# Side-chain swaps in a nanobody modelled against a Novel toxin 16 domain-containing protein

A helical tyrosine, accompanied by a phenylalanine from much further along the chain, marked the site addressed on the target, a Novel toxin 16 domain-containing protein from Oscillatoriales. The binder was a nanobody (VHH). All structures were predicted, and every verdict on binding was computed from them rather than measured.

Target sequence: MKQIFLAVLTVATVLSISSPARSNQLNDLYNSCYGGNTGSCERLGRLCGQGNARACEYVNTVTRAGIRQINYYCRQRNNHRACNFLHEVDREGGPSNLARLCSQGDGGACNALRVINCYAAENFTRGGRKCGQLD

Starting nanobody: QLQLVESGGGLVQPGGSLRLSCEASGSDIRYLLLAWYRQAPGKQRELVAWIKSDGDTDKADSVKGRFTISRDNAKNTVYLQMNSLRPEDTAIYYCAAVQLVDDKPVLHWGKGTPVTVSS

A model of the two together, with the target as the first chain:
Amino acid sequence: MKQIFLAVLTVATVLSISSPARSNQLNDLYNSCYGGNTGSCERLGRLCGQGNARACEYVNTVTRAGIRQINYYCRQRNNHRACNFLHEVDREGGPSNLARLCSQGDGGACNALRVINCYAAENFTRGGRKCGQLD
Amino acid sequence: QLQLVESGGGLVQPGGSLRLSCEASGSDIRYLLLAWYRQAPGKQRELVAWIKSDGDTDKADSVKGRFTISRDNAKNTVYLQMNSLRPEDTAIYYCAAVQLVDDKPVLHWGKGTPVTVSS
């Protein structure tokens, strides 16, 4: 999983020289995405797709945090829904492939990413009851 | 540096109401996950309510129907409206915010405001 996330960031970083989004704008989107605002996560994803390397780093960080939390429920809490969700993510080629499918209009891939990112801050909210019932 | 200052706590009779305020300085709270926690004597600190940057909220089952979290981004302030107070609501109430600092999540706490509900 780390290599897939890093590969996505590396490709975006290497391939683009884009107009910079202002650093305070990106930081605000990052805080908002991490805090559960799905619209902010989608905006960061679009900036990443347009070649903003820092937006890609932020998206990858939120996604890794979400996956880590879902994996905690699968492995440490024996939650079968969390395990099945991770299995389906792996079947679809991991979060980077979900991002590609979402950009092509796959609603299921977009929804899976929304669930993943919703769990990023869950250790502060004590359960993602609004995230998809994987706890 | 983000600073959080709670106010509005005090002594109140059962059935009464209080509104807690948490004013932030040093950072704009508009985009932050914000929360209220409480700690009763001899107990662990527990989450009471939280509000996401998009306005979405949730609260602990024990306070459902009685407590409401809200935010006023223009005043850089988060509130906890507490109605129908009970003796078991007696605790120190803490405001909290999650902010990414150097790309790491940092949980910022206020100093707390005591609430006593006495029969």

Residues are numbered sequentially along each chain, not by an antibody scheme. In the starting model, CDR3 lay against those two target aromatics, Tyr34 and Phe124, while CDR1 and CDR2 reached target residues including Ser32, Thr125 and Lys130. Each mutant was compared with the parent sequence, meaning the best design at that point.

## 1. L33A/V98R

L33A/V98R was disfavored by the calculation. Binder Leu33 in CDR1 had rested on target Phe124 and Thr125, and binder Val98 in CDR3 on target Tyr34 and Phe124. The mutant could not be placed reliably, perhaps because it lost nonpolar surface, brought a charge to the aromatic pair, or both.

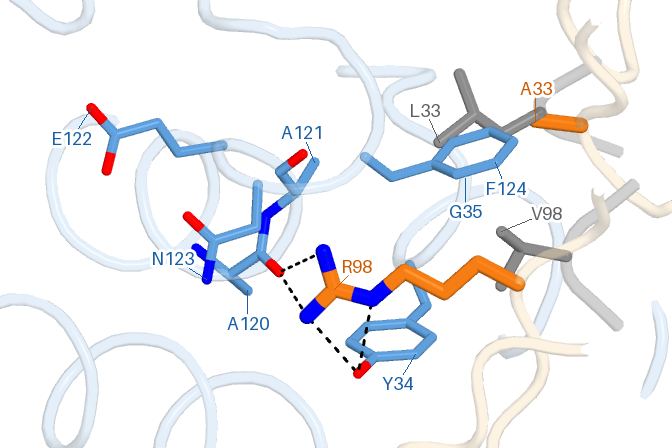
L33A/V98R near target Tyr34 and Phe124, with old side chains gray, new ones orange and target residues blue. Each close-up shows one of several predicted models, with close polar atoms joined by dashes; only those that persist from model to model count as bonds in the text.

## 2. V98D/Q99Y

With V98D/Q99Y, the modelled interface deteriorated, and no dependable pose emerged. A carboxylate probably suited the aromatic surroundings of binder Val98 poorly. Its CDR3 neighbour Gln99 had only grazed target Asn31, although the bulkier tyrosine may have contributed.

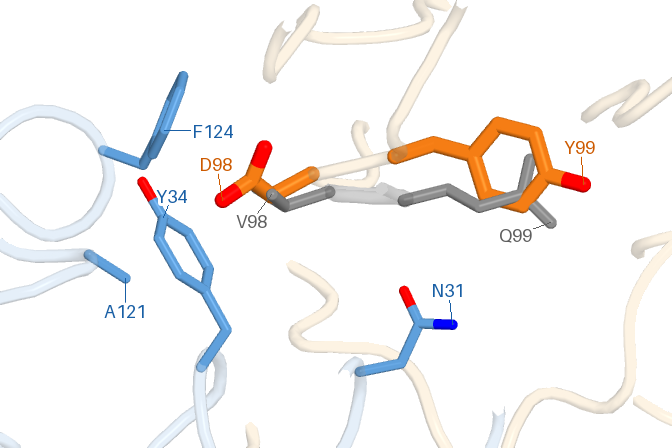
V98D/Q99Y laid onto the parent pose, with target Asn31, Tyr34 and Phe124.

## 3. Y31L/L100H

Y31L/L100H was predicted to be deleterious. Binder Tyr31 in CDR1 had leaned on target Asp28 and Ser32, while binder Leu100 in CDR3 had met target Tyr30, Asn31 and Tyr34. The mutant's placement was uncertain, and the effects of the two swaps could not be separated.

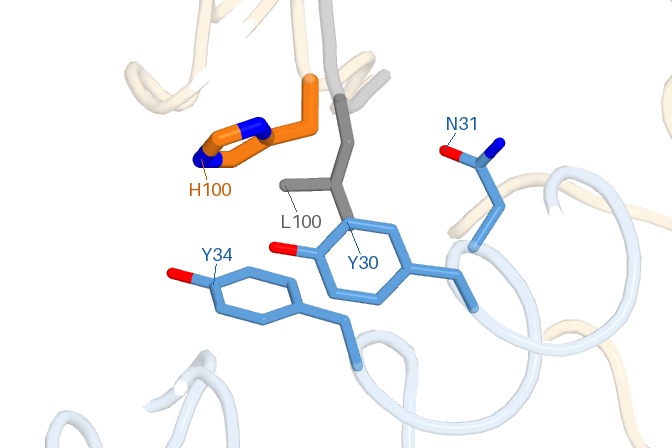
L100H laid onto the parent pose, with target Tyr30, Asn31 and Tyr34.

## 4. V98R/D103L

The calculation disfavored V98R/D103L and gave no trustworthy complex. Binder Asp103 in CDR3 had only brushed target Tyr30, Tyr58 and Thr61, so replacing the more closely packed Val98 with arginine seemed the likelier cause.

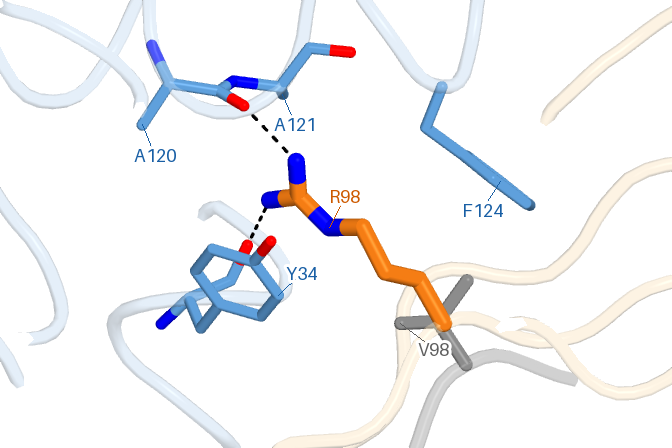
V98R with target Tyr34, Ala120, Ala121 and Phe124.

## 5. Y31Q

The single swap Y31Q made the modelled interface deteriorate, leaving the pose unresolved. Glutamine could in principle retain the backbone hydrogen bond to target Ser32, which suggested that the aromatic ring lying against target Asp28 mattered.

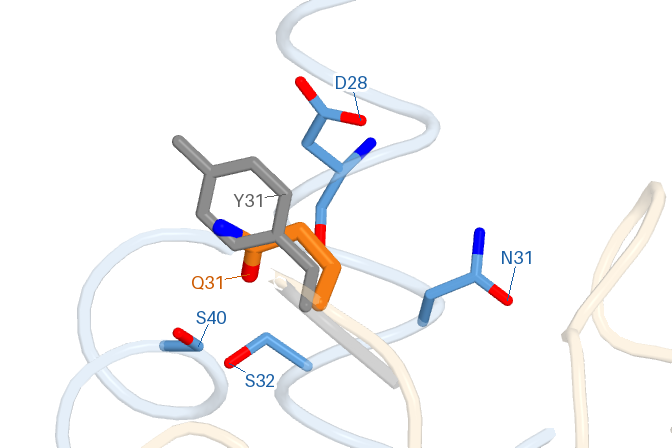
Y31Q laid onto the parent pose, with target Asp28, Asn31 and Ser32.

## 6. V98R/D103P

A deleterious effect was predicted for V98R/D103P, which lacked a credible docking geometry. Arginine again replaced the valine facing target Tyr34 and Phe124, and proline may also have restricted the CDR3 backbone.

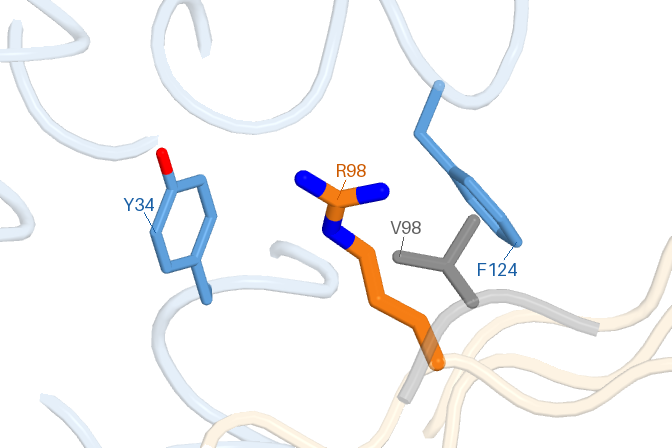
V98R with target Tyr34 and Phe124.

## 7. L33P

L33P was disfavored by the calculation, and its contacts could not be assigned. Proline removed both the leucine side chain that had reached target Phe124 and Thr125 and a backbone NH, so packing or CDR1 shape may have suffered.

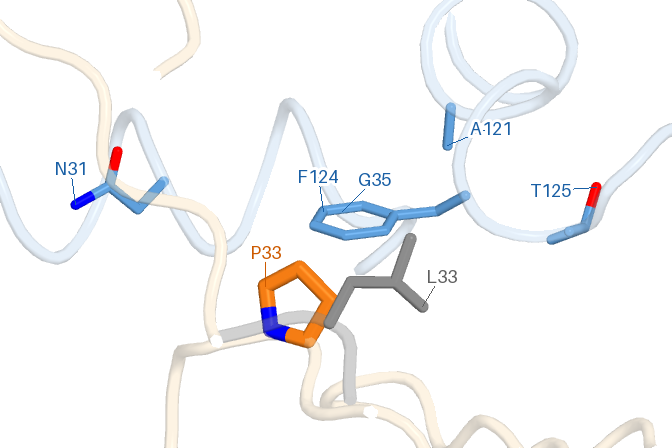
L33P with target Gly35, Phe124 and Thr125.

## 8. V98R

On its own, V98R was predicted to be deleterious and gave no reliable pose. Arginine was thus sufficient for a setback without its earlier companion swaps. A long, charged side chain appeared ill suited to the ring surfaces of target Tyr34 and Phe124. The starting nanobody remained the parent sequence.

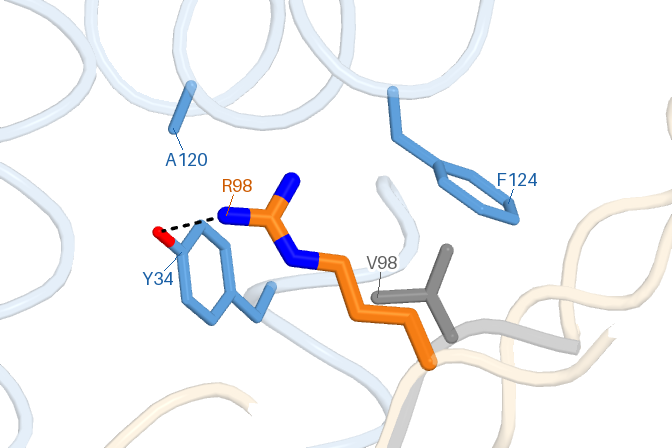
V98R with target Tyr34, Ala120 and Phe124.

## 9. Y31F/L100G

With Y31F/L100G, the modelled interface improved, and this mutant became the parent sequence. Binder Phe31 no longer packed against target Ser32 but kept the backbone hydrogen bond to it and the contact with target Asp28. Binder Gly100 gave up leucine's packing while retaining the backbone hydrogen bond to target Asn31. Lost contacts did not explain a gain; glycine may have relaxed CDR3, but neither swap was tested alone.

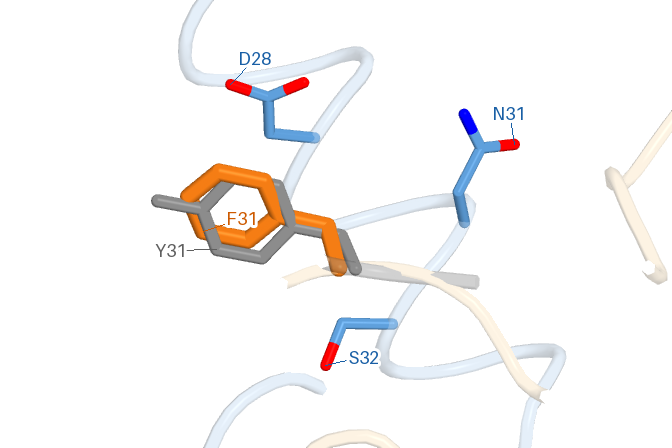
Y31F with target Asp28, Asn31 and Ser32.

## 10. D58Q/G100L

The calculation disfavored D58Q/G100L and could not settle its orientation. Binder Asp58 in CDR2 had made only marginal contact with target Lys130. The result fitted a preference for glycine at binder position 100, though removing a negative charge near that lysine could also have mattered.

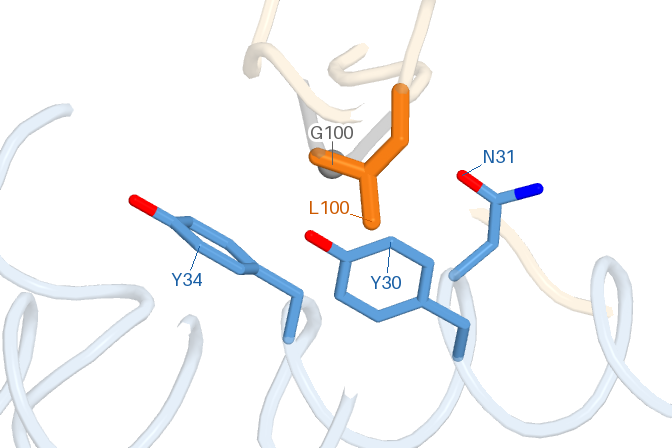
G100L with target Tyr30, Asn31 and Tyr34.

## 11. S53R/P105M

S53R/P105M caused the modelled interface to deteriorate sharply, with no dependable pose. Binder Ser53 in CDR2 had hydrogen-bonded to target Ser32 and Asn37, and binder Pro105 in CDR3 had sat against target Tyr34 and Phe124. Arginine may have been too large for the polar niche, while methionine lacked proline's rigid ring.

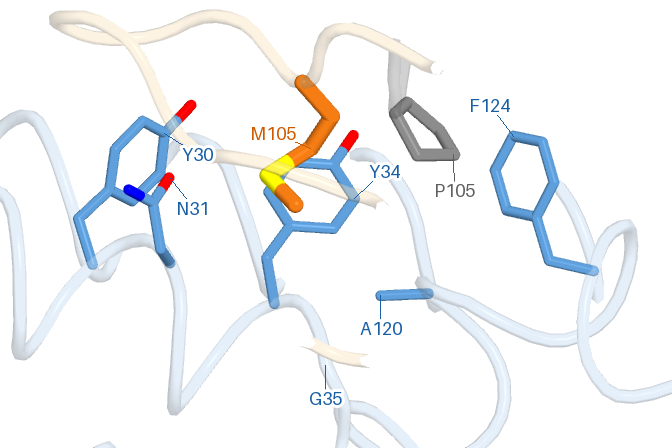
P105M laid onto the parent pose, with target Tyr30, Tyr34 and Phe124.

## 12. L33Q/P105Y

L33Q/P105Y was predicted to be strongly deleterious. In the parent sequence, Leu33 had touched target Gly35 and Thr125, and Pro105 the target's aromatic pair. Added polarity at the first position or bulk at the second could have disturbed this fit, but the model was too uncertain to tell.

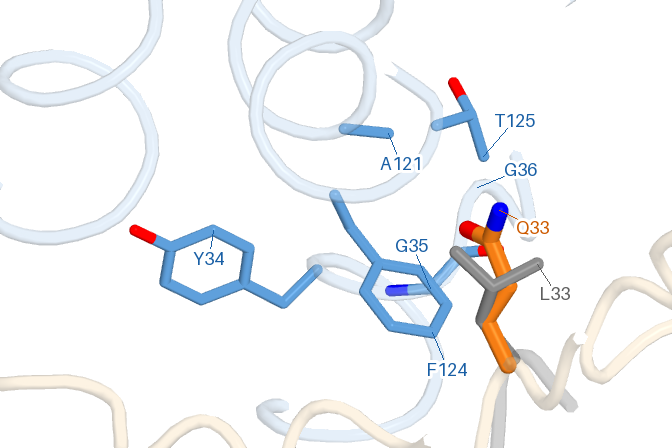
L33Q with target Gly35, Phe124 and Thr125.

## 13. L32I/T57A

The calculation heavily disfavored L32I/T57A, returning no convincing placement. Binder Leu32 in CDR1 had lain against target Asn31, and binder Thr57 in CDR2 had made a backbone hydrogen bond to target Lys130. These contacts hardly explained so large a penalty; altered side-chain branching may have reshaped either loop.

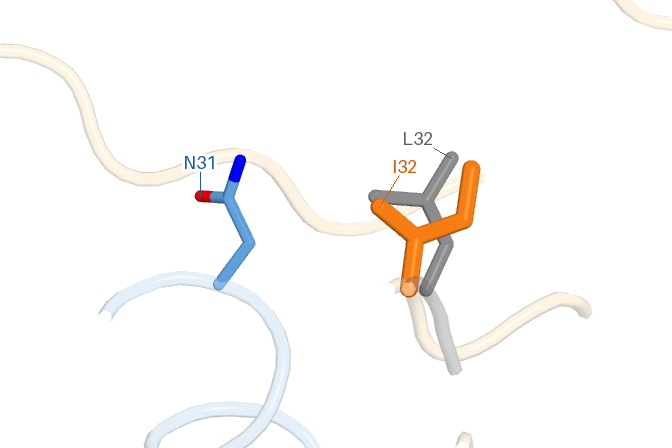
L32I with target Asn31.

## 14. L34A

L34A was strongly favored by the calculation and was carried forward. Neither leucine nor alanine at this CDR1 position made steady contact with the target, yet CDR3 changed its grip. Binder Gly100 and Asp103 gained backbone hydrogen bonds to target Asn27 and Tyr30, respectively, and binder Pro105 exchanged target Phe124 for Tyr30. The effect was presumably indirect, with the smaller side chain letting the nanobody's loops settle differently.

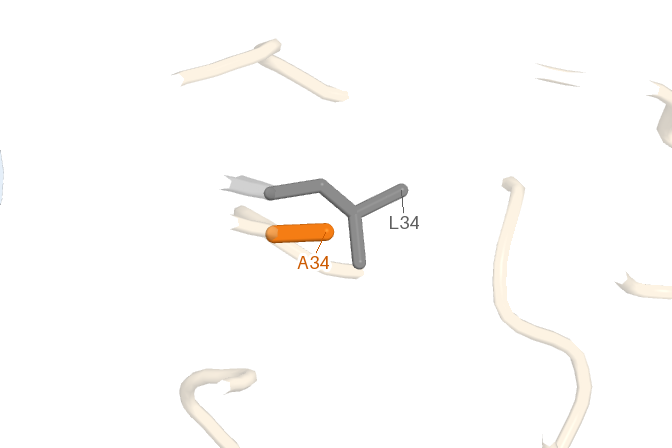
L34A, with no target residue close enough to be drawn.

## 15. F31Y/V98L

F31Y/V98L was predicted to be beneficial and became the parent sequence. The restored binder Tyr31 made the same contacts as phenylalanine. Binder Val98 had by now been touching only target Phe124, whereas Leu98 reached Tyr34 as well. Binder Val101 also gained a backbone hydrogen bond to target Tyr58, and binder Lys104 came against target Tyr34. Extra reach without charge at position 98 was a plausible explanation, although that swap was not isolated.

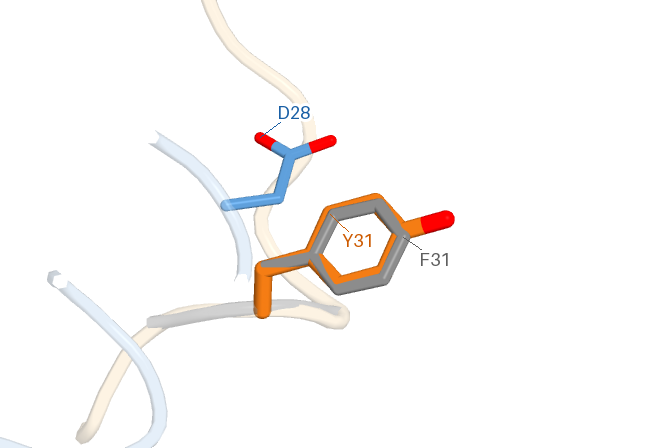
F31Y with target Asp28.

## 16. D103I

The modelled interface deteriorated with D103I, and the parent sequence was retained. Binder Ile103 kept the backbone hydrogen bond to target Tyr30 and added packing against target Glu57, Tyr58 and Thr61, but the pose shifted. Binder Lys52 left target Gly36. Binder Ser53 traded its hydrogen bonds to target Ser32 and Asn37 for bonds to the backbones of Ser32 and Gly35, plus packing against Ser32. The local gain in CDR3 apparently came at the expense of the CDR2 fit.

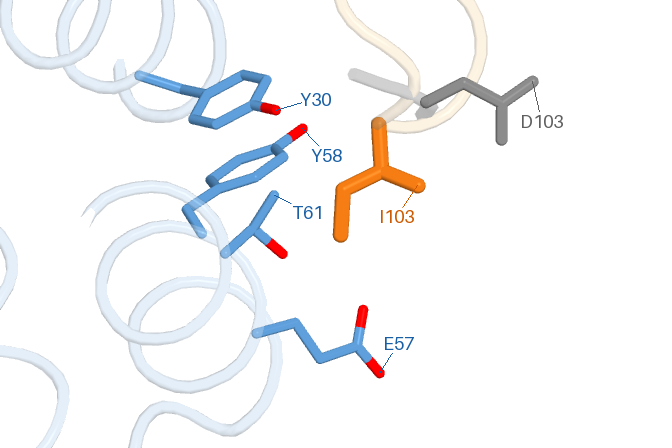
D103I with target Tyr30, Glu57, Tyr58 and Thr61.

## Best design and predicted preferences of the target

Mutant 15 ranked highest, with a modelled interface far better than the starting one. Because position 31 had returned to tyrosine, its net swaps were L34A/V98L/L100G.

Final nanobody: QLQLVESGGGLVQPGGSLRLSCEASGSDIRYLLAAWYRQAPGKQRELVAWIKSDGDTDKADSVKGRFTISRDNAKNTVYLQMNSLRPEDTAIYYCAALQGVDDKPVLHWGKGTPVTVSS

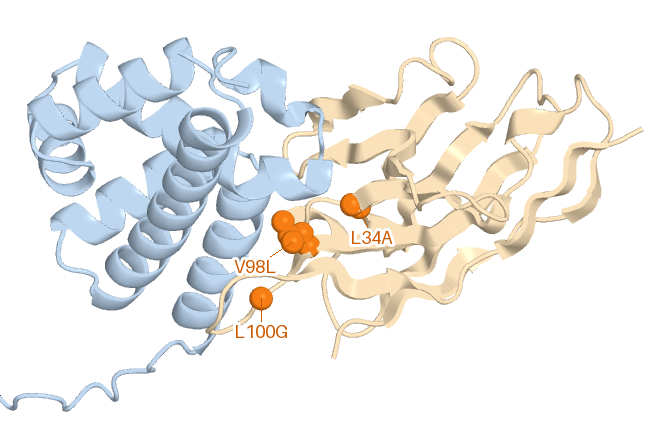
The whole final complex, with the target pale blue, the binder pale orange and the side chains that differ from the start as orange spheres.

The predictions favored nonpolar cover for the target's aromatics: binder Leu98 across Tyr34 and Phe124, Pro105 against Tyr30 and Tyr34, and Leu107 against Phe124. Binder Leu33, Leu47 and Trp50 gathered around target Thr125. The preferred designs also had an aromatic ring at binder position 31 beside target Asp28, a small alanine at 34 and glycine at 100.

Polar contacts completed the modelled interface. CDR3 made backbone hydrogen bonds to target Asn27, Tyr30, Asn31 and Tyr58, and the small binder Ser53 bonded to target Ser32 and Asn37. Binder Asp56 and Asp102, neither of which was varied, formed salt bridges with target Lys130 and Arg54, respectively.

In the binder, the calculation disfavored charge at 98, glutamine at 31, proline at 33 and isoleucine at 103, despite the last one's added contacts. Swaps at 32, 53, 57 and 105 were tested only in pairs, but the large predicted penalties favored leaving those positions intact.